Biochemist: A tryptophan on a loop marks the site that this minibinder covers on its target, an ASCH domain-containing protein.

The target reads: MGRRNMKTLKFRHNLVQKILNNSKTVTWRLFDDKNIQVGDQAELIDWESGEKFAEAEITGVREKRLGEIEEKDSEGHEKYQSNEEMLEHYKKYYGEKVDMDTAVKIIDFKLLRSSQ

The starting binder reads: GLQEIIDELRRQARELGPGDRGRARAIVHRAMELIFENADRDPAGVYQLLNLAWSILDRFPDPALRSEFVDFINSQ

Predicted complex (target, then binder):
């Protein structure tokens, strides 16, 4: 029987190693309707394979508009050279609906150790 | 090709009426399959499919389907 309120976060395959080596520690989620809270546990899933590759604890959650993202919000996350480049990237993956007023949930996470 | 498939899905979406929630869901799922299959290969086609899916979700509110779609695109 799995844990109640265990959350799931999916990532493209090419991000899996960045997460496992701790270079990626933040994910931005647009249009998010999940109730992810600090202290939640999450299964991290490879989007392409559907396989769990890790478990994590949620250590920070905040919301901003896309156009209000600051440099500190990009620590542990992919970076963009300008707001225009950032917007073009998110339109590419999310469609024309994205604009600078789009809500972004900024989620910090830390891998859980499996050793005893 | 992919553009011919997209054009057919657009035609099907234009034909949706108020009682066609099941068909609306099927078109969104098909769009998601095509986005998955063509990720990083056809940005223009993927963009069209993303916009088609959103247009259907706006016309046919379905919170569970919307959540599924959002989770899918947030993985990218």
């Amino acid at each position: 029987m799995g844990r109640r309120n265990m959350k799931t976060l999916k990532f493209r395959h090419n991000l899996v190693q960045k997460i496992l080596n701790n270079s990626k520690t933040v994910t931005w989620r647009l249009f998010d309707d999940k109730n992810i809270q600090v202290g939640d546990q999450a299964e991290l899933i490879d989007w392409e394979s559907g396989e769990k590759f890790a478990e994590a604890e949620i250590t920070g959650v905040r919301e901003k508009r896309l156009g209000e993202i600051e440099e500190k919000d990009s620590e542990g996350h992919e970076k963009y050279q300008s707001n225009e480049e950032m917007l073009e990237h998110y339109k590419k993956y999310y469609g024309e609906k994205v604009d600078m007023d789009t809500a972004v949930k900024i989620i910090d996470f830390k891998l859980l150790r499996s050793s005893q | 090709g992919l553009q011919e498939i997209i054009d057919e899905l657009r035609r099907q979406a234009r034909e949706l009426g108020p009682g066609d929630r099941g068909r609306a869901r099927a078109i969104v799922h098909r769009a998601m399959e095509l986005i998955f299959e063509n990720a990083d290969r056809d940005p223009a086609g993927v963009y069209q499919l993303l916009n088609l899916a959103w247009s259907i979700l706006d016309r046919f509110p379905d919170p569970a389907l919307r959540s599924e779609f959002v989770d899918f695109i947030n993985s990218q």

Structural biologist: All structures and binding outcomes here are computed predictions, not measurements. Each design is compared with its parent, the best so far. Edited residues are the binder's, and the partners they touch are the target's.

Biochemist: V70 rests on F31, and Q76 grazes R12 and Y93. Is V70Y+Q76M a predicted improvement?

Structural biologist: No, a large regression. Y70 reaches D33 as well as F31, and M76 lies against R12 and Y93. These added contacts don't explain the drop.

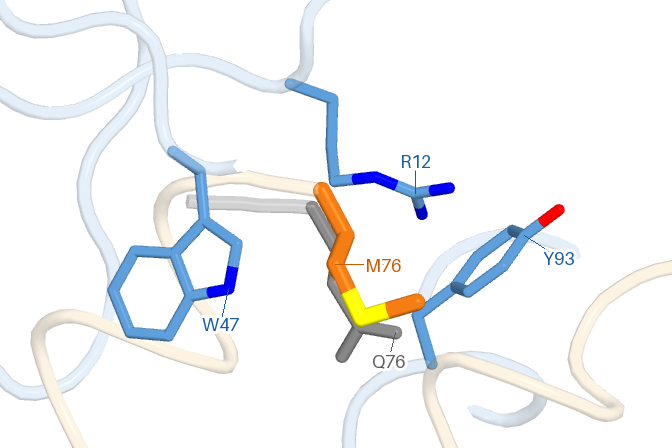
Q76M beside target R12, W47 and Y93, with the old side chain gray, the new one orange and target residues blue. The close-ups each come from a single predicted structure, whose polar contacts are dashed; the text counts only contacts that most of the models share.

Biochemist: N51 hydrogen-bonds to the E96 backbone, and W54 to the Y94 backbone while touching F31 and K97. Does N51R+W54F hold the target more firmly?

Structural biologist: No, far less firmly, by prediction. No reliable pose emerges. Phenylalanine lacks tryptophan's ring NH donor, which may matter, but either edit could be responsible.

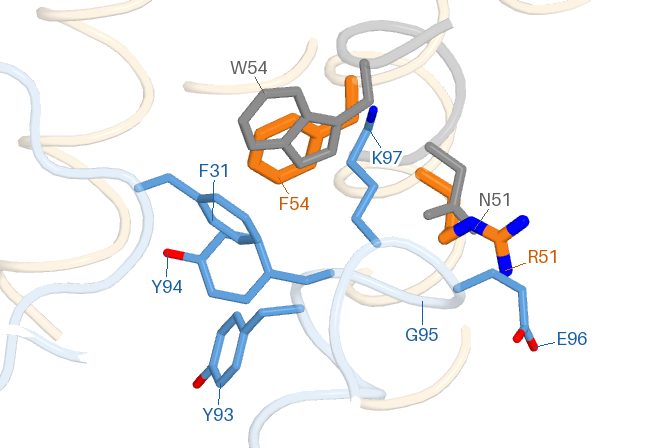
N51R+W54F with target F31, Y94, E96 and K97.

Biochemist: What's the predicted effect of V70R, at the valine touching F31?

Structural biologist: Negative, strongly. The binder can't be placed with confidence. A long, charged side chain probably suits that aromatic surface less than compact valine does.

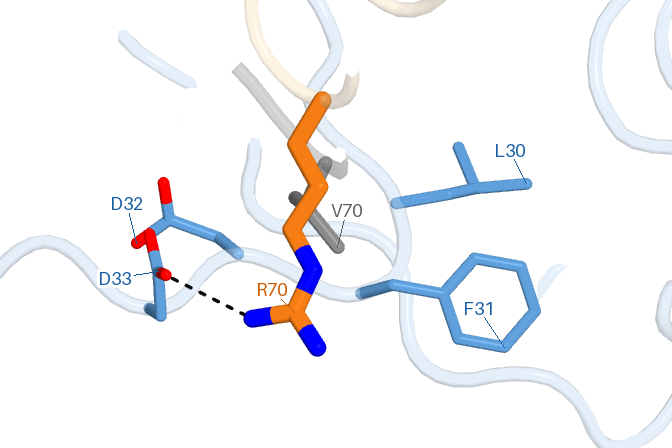
V70R near target F31, D32 and D33.

Biochemist: Binder Y47 lies along K91, G95 and E96, hydrogen-bonding to E96, while Q76 brushes R12 and Y93. Is Y47L+Q76F harmful or helpful?

Structural biologist: Harmful, as modelled. L47 keeps only G95, and F76 meets R12 and Y93. Losing tyrosine's reach and hydroxyl may contribute, though the edits aren't separated.

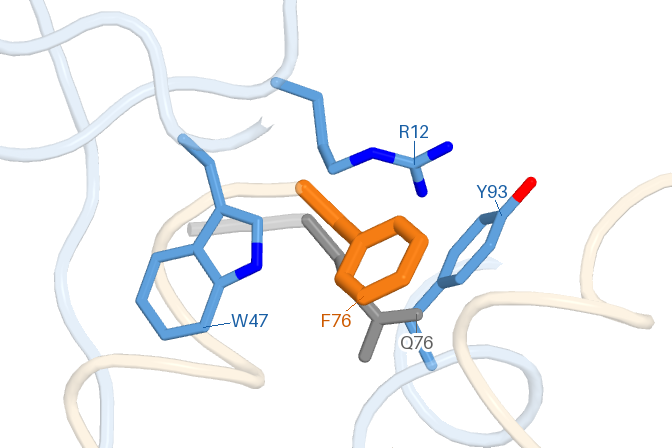
Q76F with target R12, W47 and Y93.

Biochemist: N74 sits against R29 and Y94, hydrogen-bonding to Y94 and the L30 backbone. Is N74L bad news?

Structural biologist: Yes, predicted binding suffers badly, leaving no trustworthy pose. Leucine is similar in size but can't form those side-chain bonds, suggesting that polarity matters here.

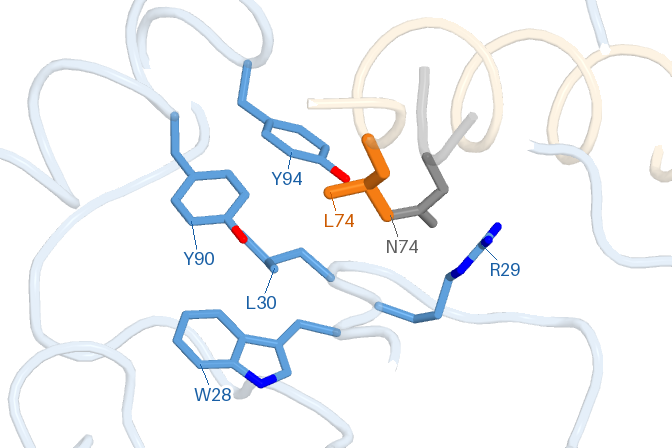
N74L beside target R29, L30 and Y94.

Biochemist: Binder R66 skims F31, and N74 bonds to L30 and Y94. Is R66F+N74E a gain, a loss or neutral?

Structural biologist: A predicted loss. F66 settles on F31. E74 keeps the Y94 bond but not the L30 one, and binder Y47 leaves G95 and E96. Those losses may outweigh the new packing.

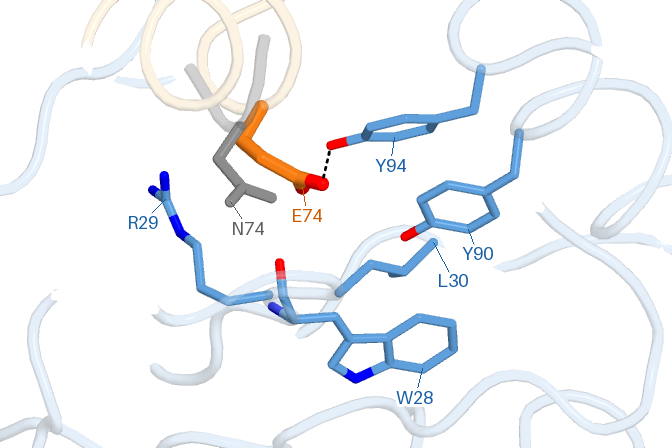
N74E beside target R29, L30 and Y94.

Biochemist: L50 covers Y93, Y94 and G95, and N74 links L30 with Y94. Does L50W+N74D improve binding?

Structural biologist: No, predicted binding regresses sharply. D74 keeps those hydrogen bonds. W50 touches Y93 and bonds to the K92 backbone, but binder N51 and W54 lose their bonds to the target backbone. Perhaps the bulky ring displaces their helix.

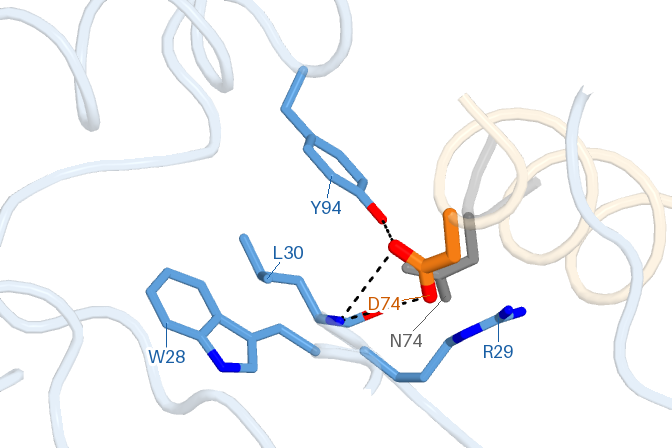
N74D with target W28, R29, L30 and Y94.

Biochemist: Does N74W, replacing that same link to L30 and Y94, leave the target bound more firmly?

Structural biologist: No, much less firmly in the prediction. The pose is uncertain, but an indole is plausibly too large for asparagine's niche.

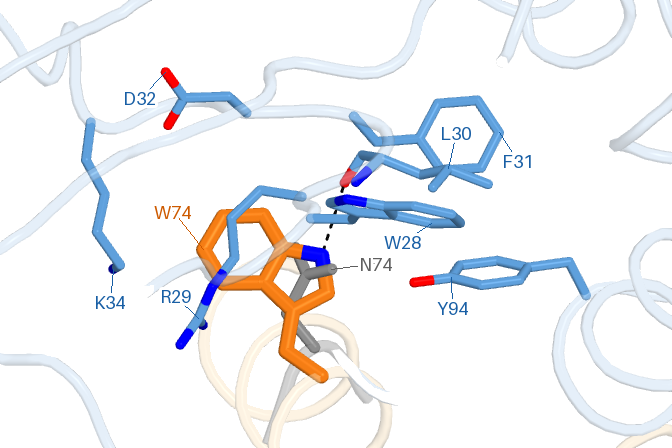
N74W among target R29, L30, F31 and Y94.

Biochemist: V46 hardly reaches K92, and I73 leans on Y94. What's the effect of V46A+I73F?

Structural biologist: Very negative, as computed. A46 has no stable partner. F73 spans Y93 and Y94, while binder L50 and N74 stop packing against Y94, so the ring may crowd its neighbours.

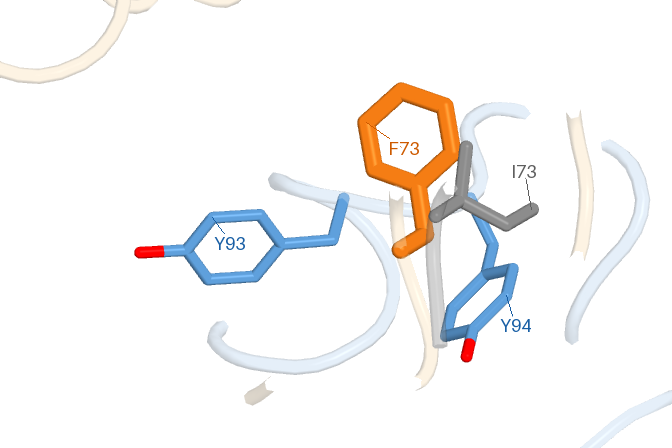
I73F against target Y93 and Y94.

Biochemist: N74 bonds to L30 and Y94. S75 touches K10 and W47 and pairs backbones with R12. Does N74R+S75M harm or help?

Structural biologist: It is predicted to help, and becomes the parent. R74 still lies against R29 and Y94, bonds to the F31 backbone and forms a salt bridge with D33. M75 keeps the backbone pairing and contacts R12, W47 and Y93. Either the charge pairing or the packing could account for it.

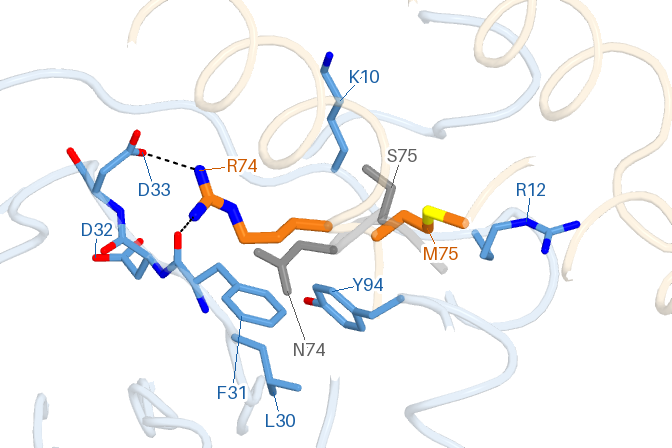
N74R+S75M with target R12, F31, D33 and Y94.

Biochemist: L50 covers Y93 through G95. Q76 now hydrogen-bonds to Y93 and, through its backbone, to K24 and T27. Frankly, is L50H+Q76L bad news?

Structural biologist: Yes, expected binding falls steeply. H50 bonds to the Y93 backbone but leaves G95. L76 touches Y90 and Y93 without glutamine's bond to Y93. Switching polarity may be costly at either position.

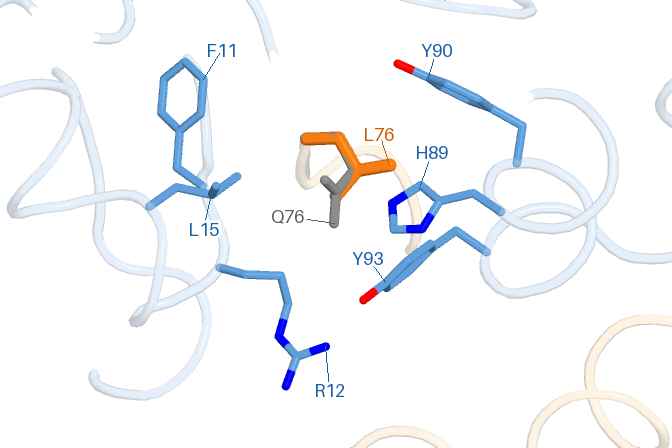
Q76L near target H89, Y90 and Y93.

Biochemist: F72 rests against W47 and bonds to it through the backbone. How would you label F72I?

Structural biologist: A computed loss. The bond survives, but that packing goes, as does binder D71's salt bridge to K10. Branched isoleucine may fit this helical position poorly.

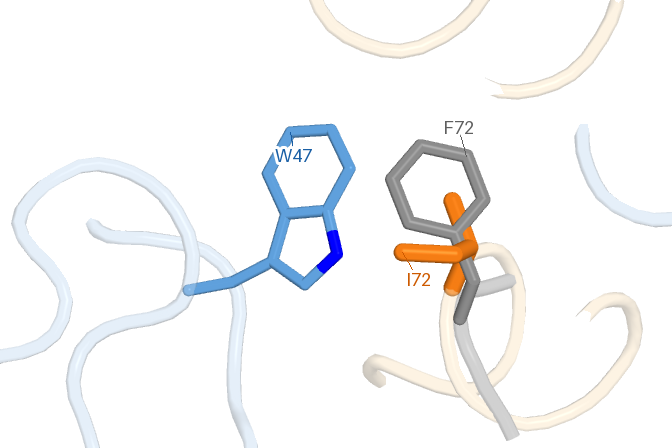
F72I beside target W47.

Biochemist: With F72 on W47, and R74 engaging R29, F31, D33 and Y94, is F72H+R74N an improvement?

Structural biologist: Yes, a predicted improvement, and both edits carry forward. H72 keeps just the backbone bond to W47. N74 regains its bonds to L30 and Y94, and its backbone bonds to R29. That hints that M75 drove the earlier gain, although no design isolates it.

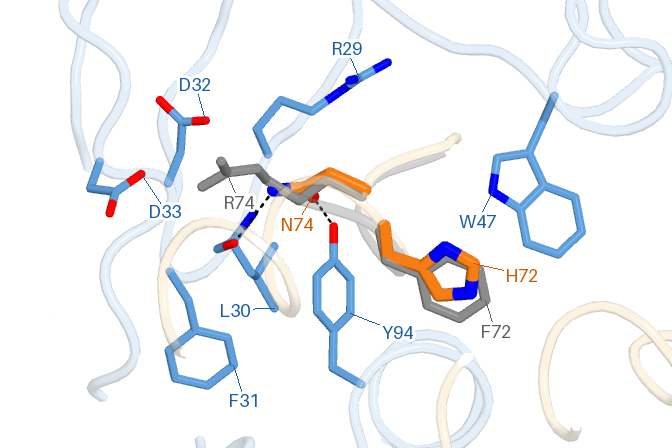
F72H+R74N with target R29, L30, W47 and Y94.

Biochemist: M75 touches F11, R12, W47 and Y93. Does M75T give a firmer hold than the parent?

Structural biologist: Yes, firmer as modelled, making this the new parent. T75 retains the R12 backbone pairing and contact with R12 and W47. It adds a hydrogen bond to R12, so its hydroxyl may be worth more than methionine's bulk.

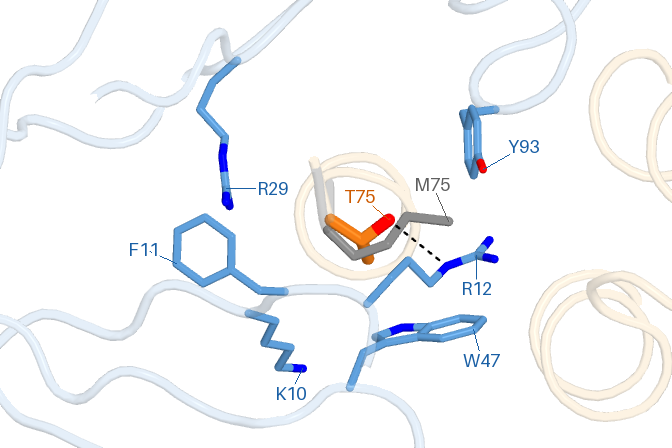
M75T among target F11, R12, W47 and Y93.

Biochemist: W54 engages F31, K97 and the Y94 backbone, and D71 forms salt bridges with K10 and K34. Your verdict on W54L+D71V?

Structural biologist: Heavily negative for predicted binding. The binder sits differently, with L54 on target L66 and V71 on W47. Presumably one or both original residues hold the parent's orientation.

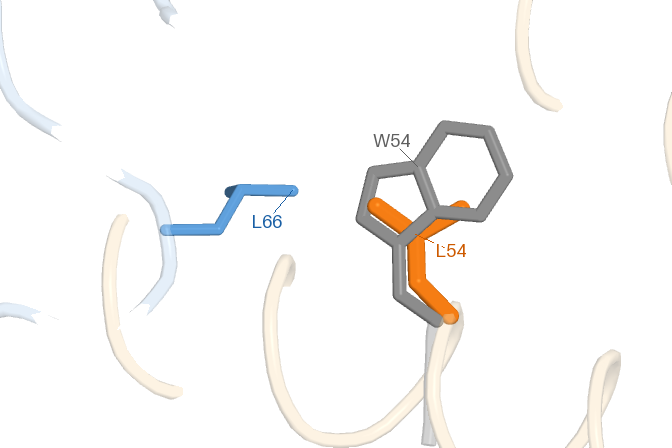
W54L near target L66, with the old binder overlaid on the new pose.

Biochemist: A39 touches W47. Is A39I helpful or harmful?

Structural biologist: Neither; the prediction is roughly neutral, so the parent stays. I39 also reaches R12 and Y93, but binder T75 loses its added bond to R12, possibly cancelling the benefit.

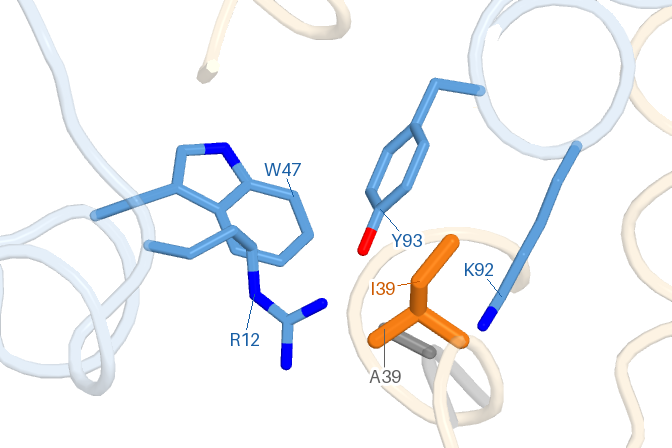
A39I with target R12, W47 and Y93.

Biochemist: I35 only brushes W47, and L50 lies over Y93, Y94 and G95. Is I35V+L50F bad news?

Structural biologist: Yes, modelled binding suffers. Both positions keep their partners, so their contacts explain little. Binder T75 picks up F11 but loses its added R12 bond, which may contribute.

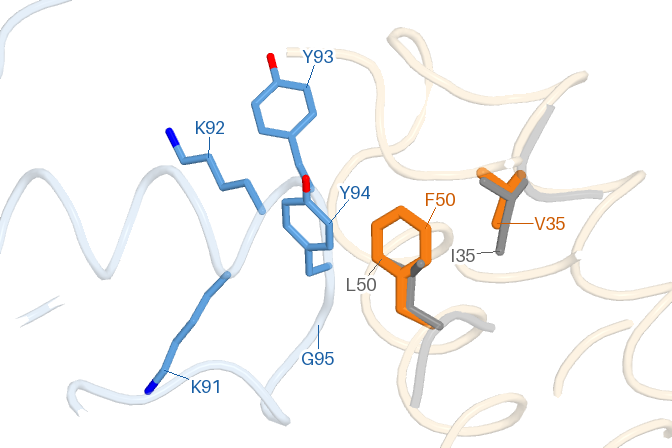
I35V+L50F with target Y93, Y94 and G95.

Biochemist: H72's backbone bonds to W47, and N74 bonds to R29, L30 and Y94. Gain, loss or neutral for H72I+N74Y?

Structural biologist: A large predicted loss. I72 keeps the backbone bond, but Y74 abandons asparagine's partners for R12 and W47. The ring probably can't fit the original niche, though isoleucine may share the blame.

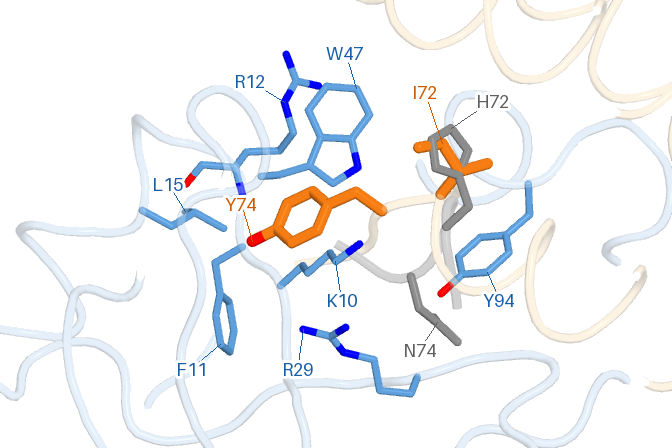
H72I+N74Y with target R12, R29, W47 and Y94.

Biochemist: Which design comes out best overall?

Structural biologist: The one carrying F72H+S75T relative to the start. It is predicted to bind far better than the starting binder, with a confidently modelled interface.

Its sequence is: GLQEIIDELRRQARELGPGDRGRARAIVHRAMELIFENADRDPAGVYQLLNLAWSILDRFPDPALRSEFVDHINTQ

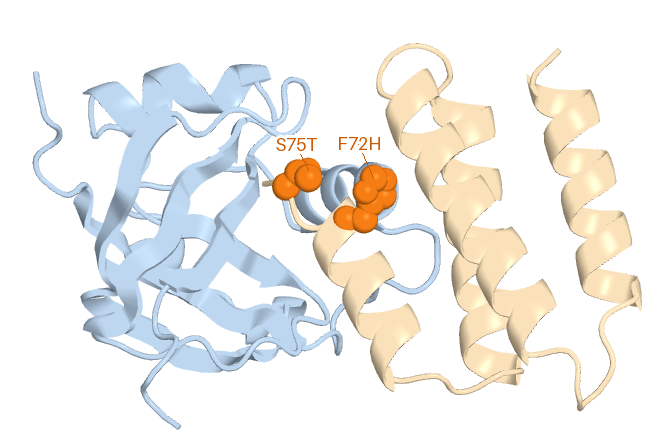
The whole final complex, with the target pale blue, the binder pale orange and side chains that differ from the start as orange spheres.

Biochemist: So what does this target want from a binder?

Structural biologist: The predictions favor a polar, hydrogen-bonding tail on the binder: asparagine at 74 for target R29, L30 and Y94, threonine at 75 for R12, and glutamine at 76 near K24, H89 and Y93. Arginine at 74 and histidine at 72 also appear in improved designs, each introduced with another edit.

On the binder's helices, they favor keeping aromatic Y47 and W54 along target K91 to K97, moderate aliphatic L50 and I73 on Y94, and compact V70 on F31. Binder acids D40, D58 and D71 pair with target R12, K97, and K10 plus K34, respectively. Much of this rests on paired edits or contacts alone.

The clearest things to avoid are leucine or tryptophan at 74, arginine at 70 and isoleucine at 72. Designs with rings at 50 or 73, or hydrophobic residues at 76, also fare worse, though always alongside another edit. Extra packing seems a poor trade when it costs the binder its hydrogen bonds.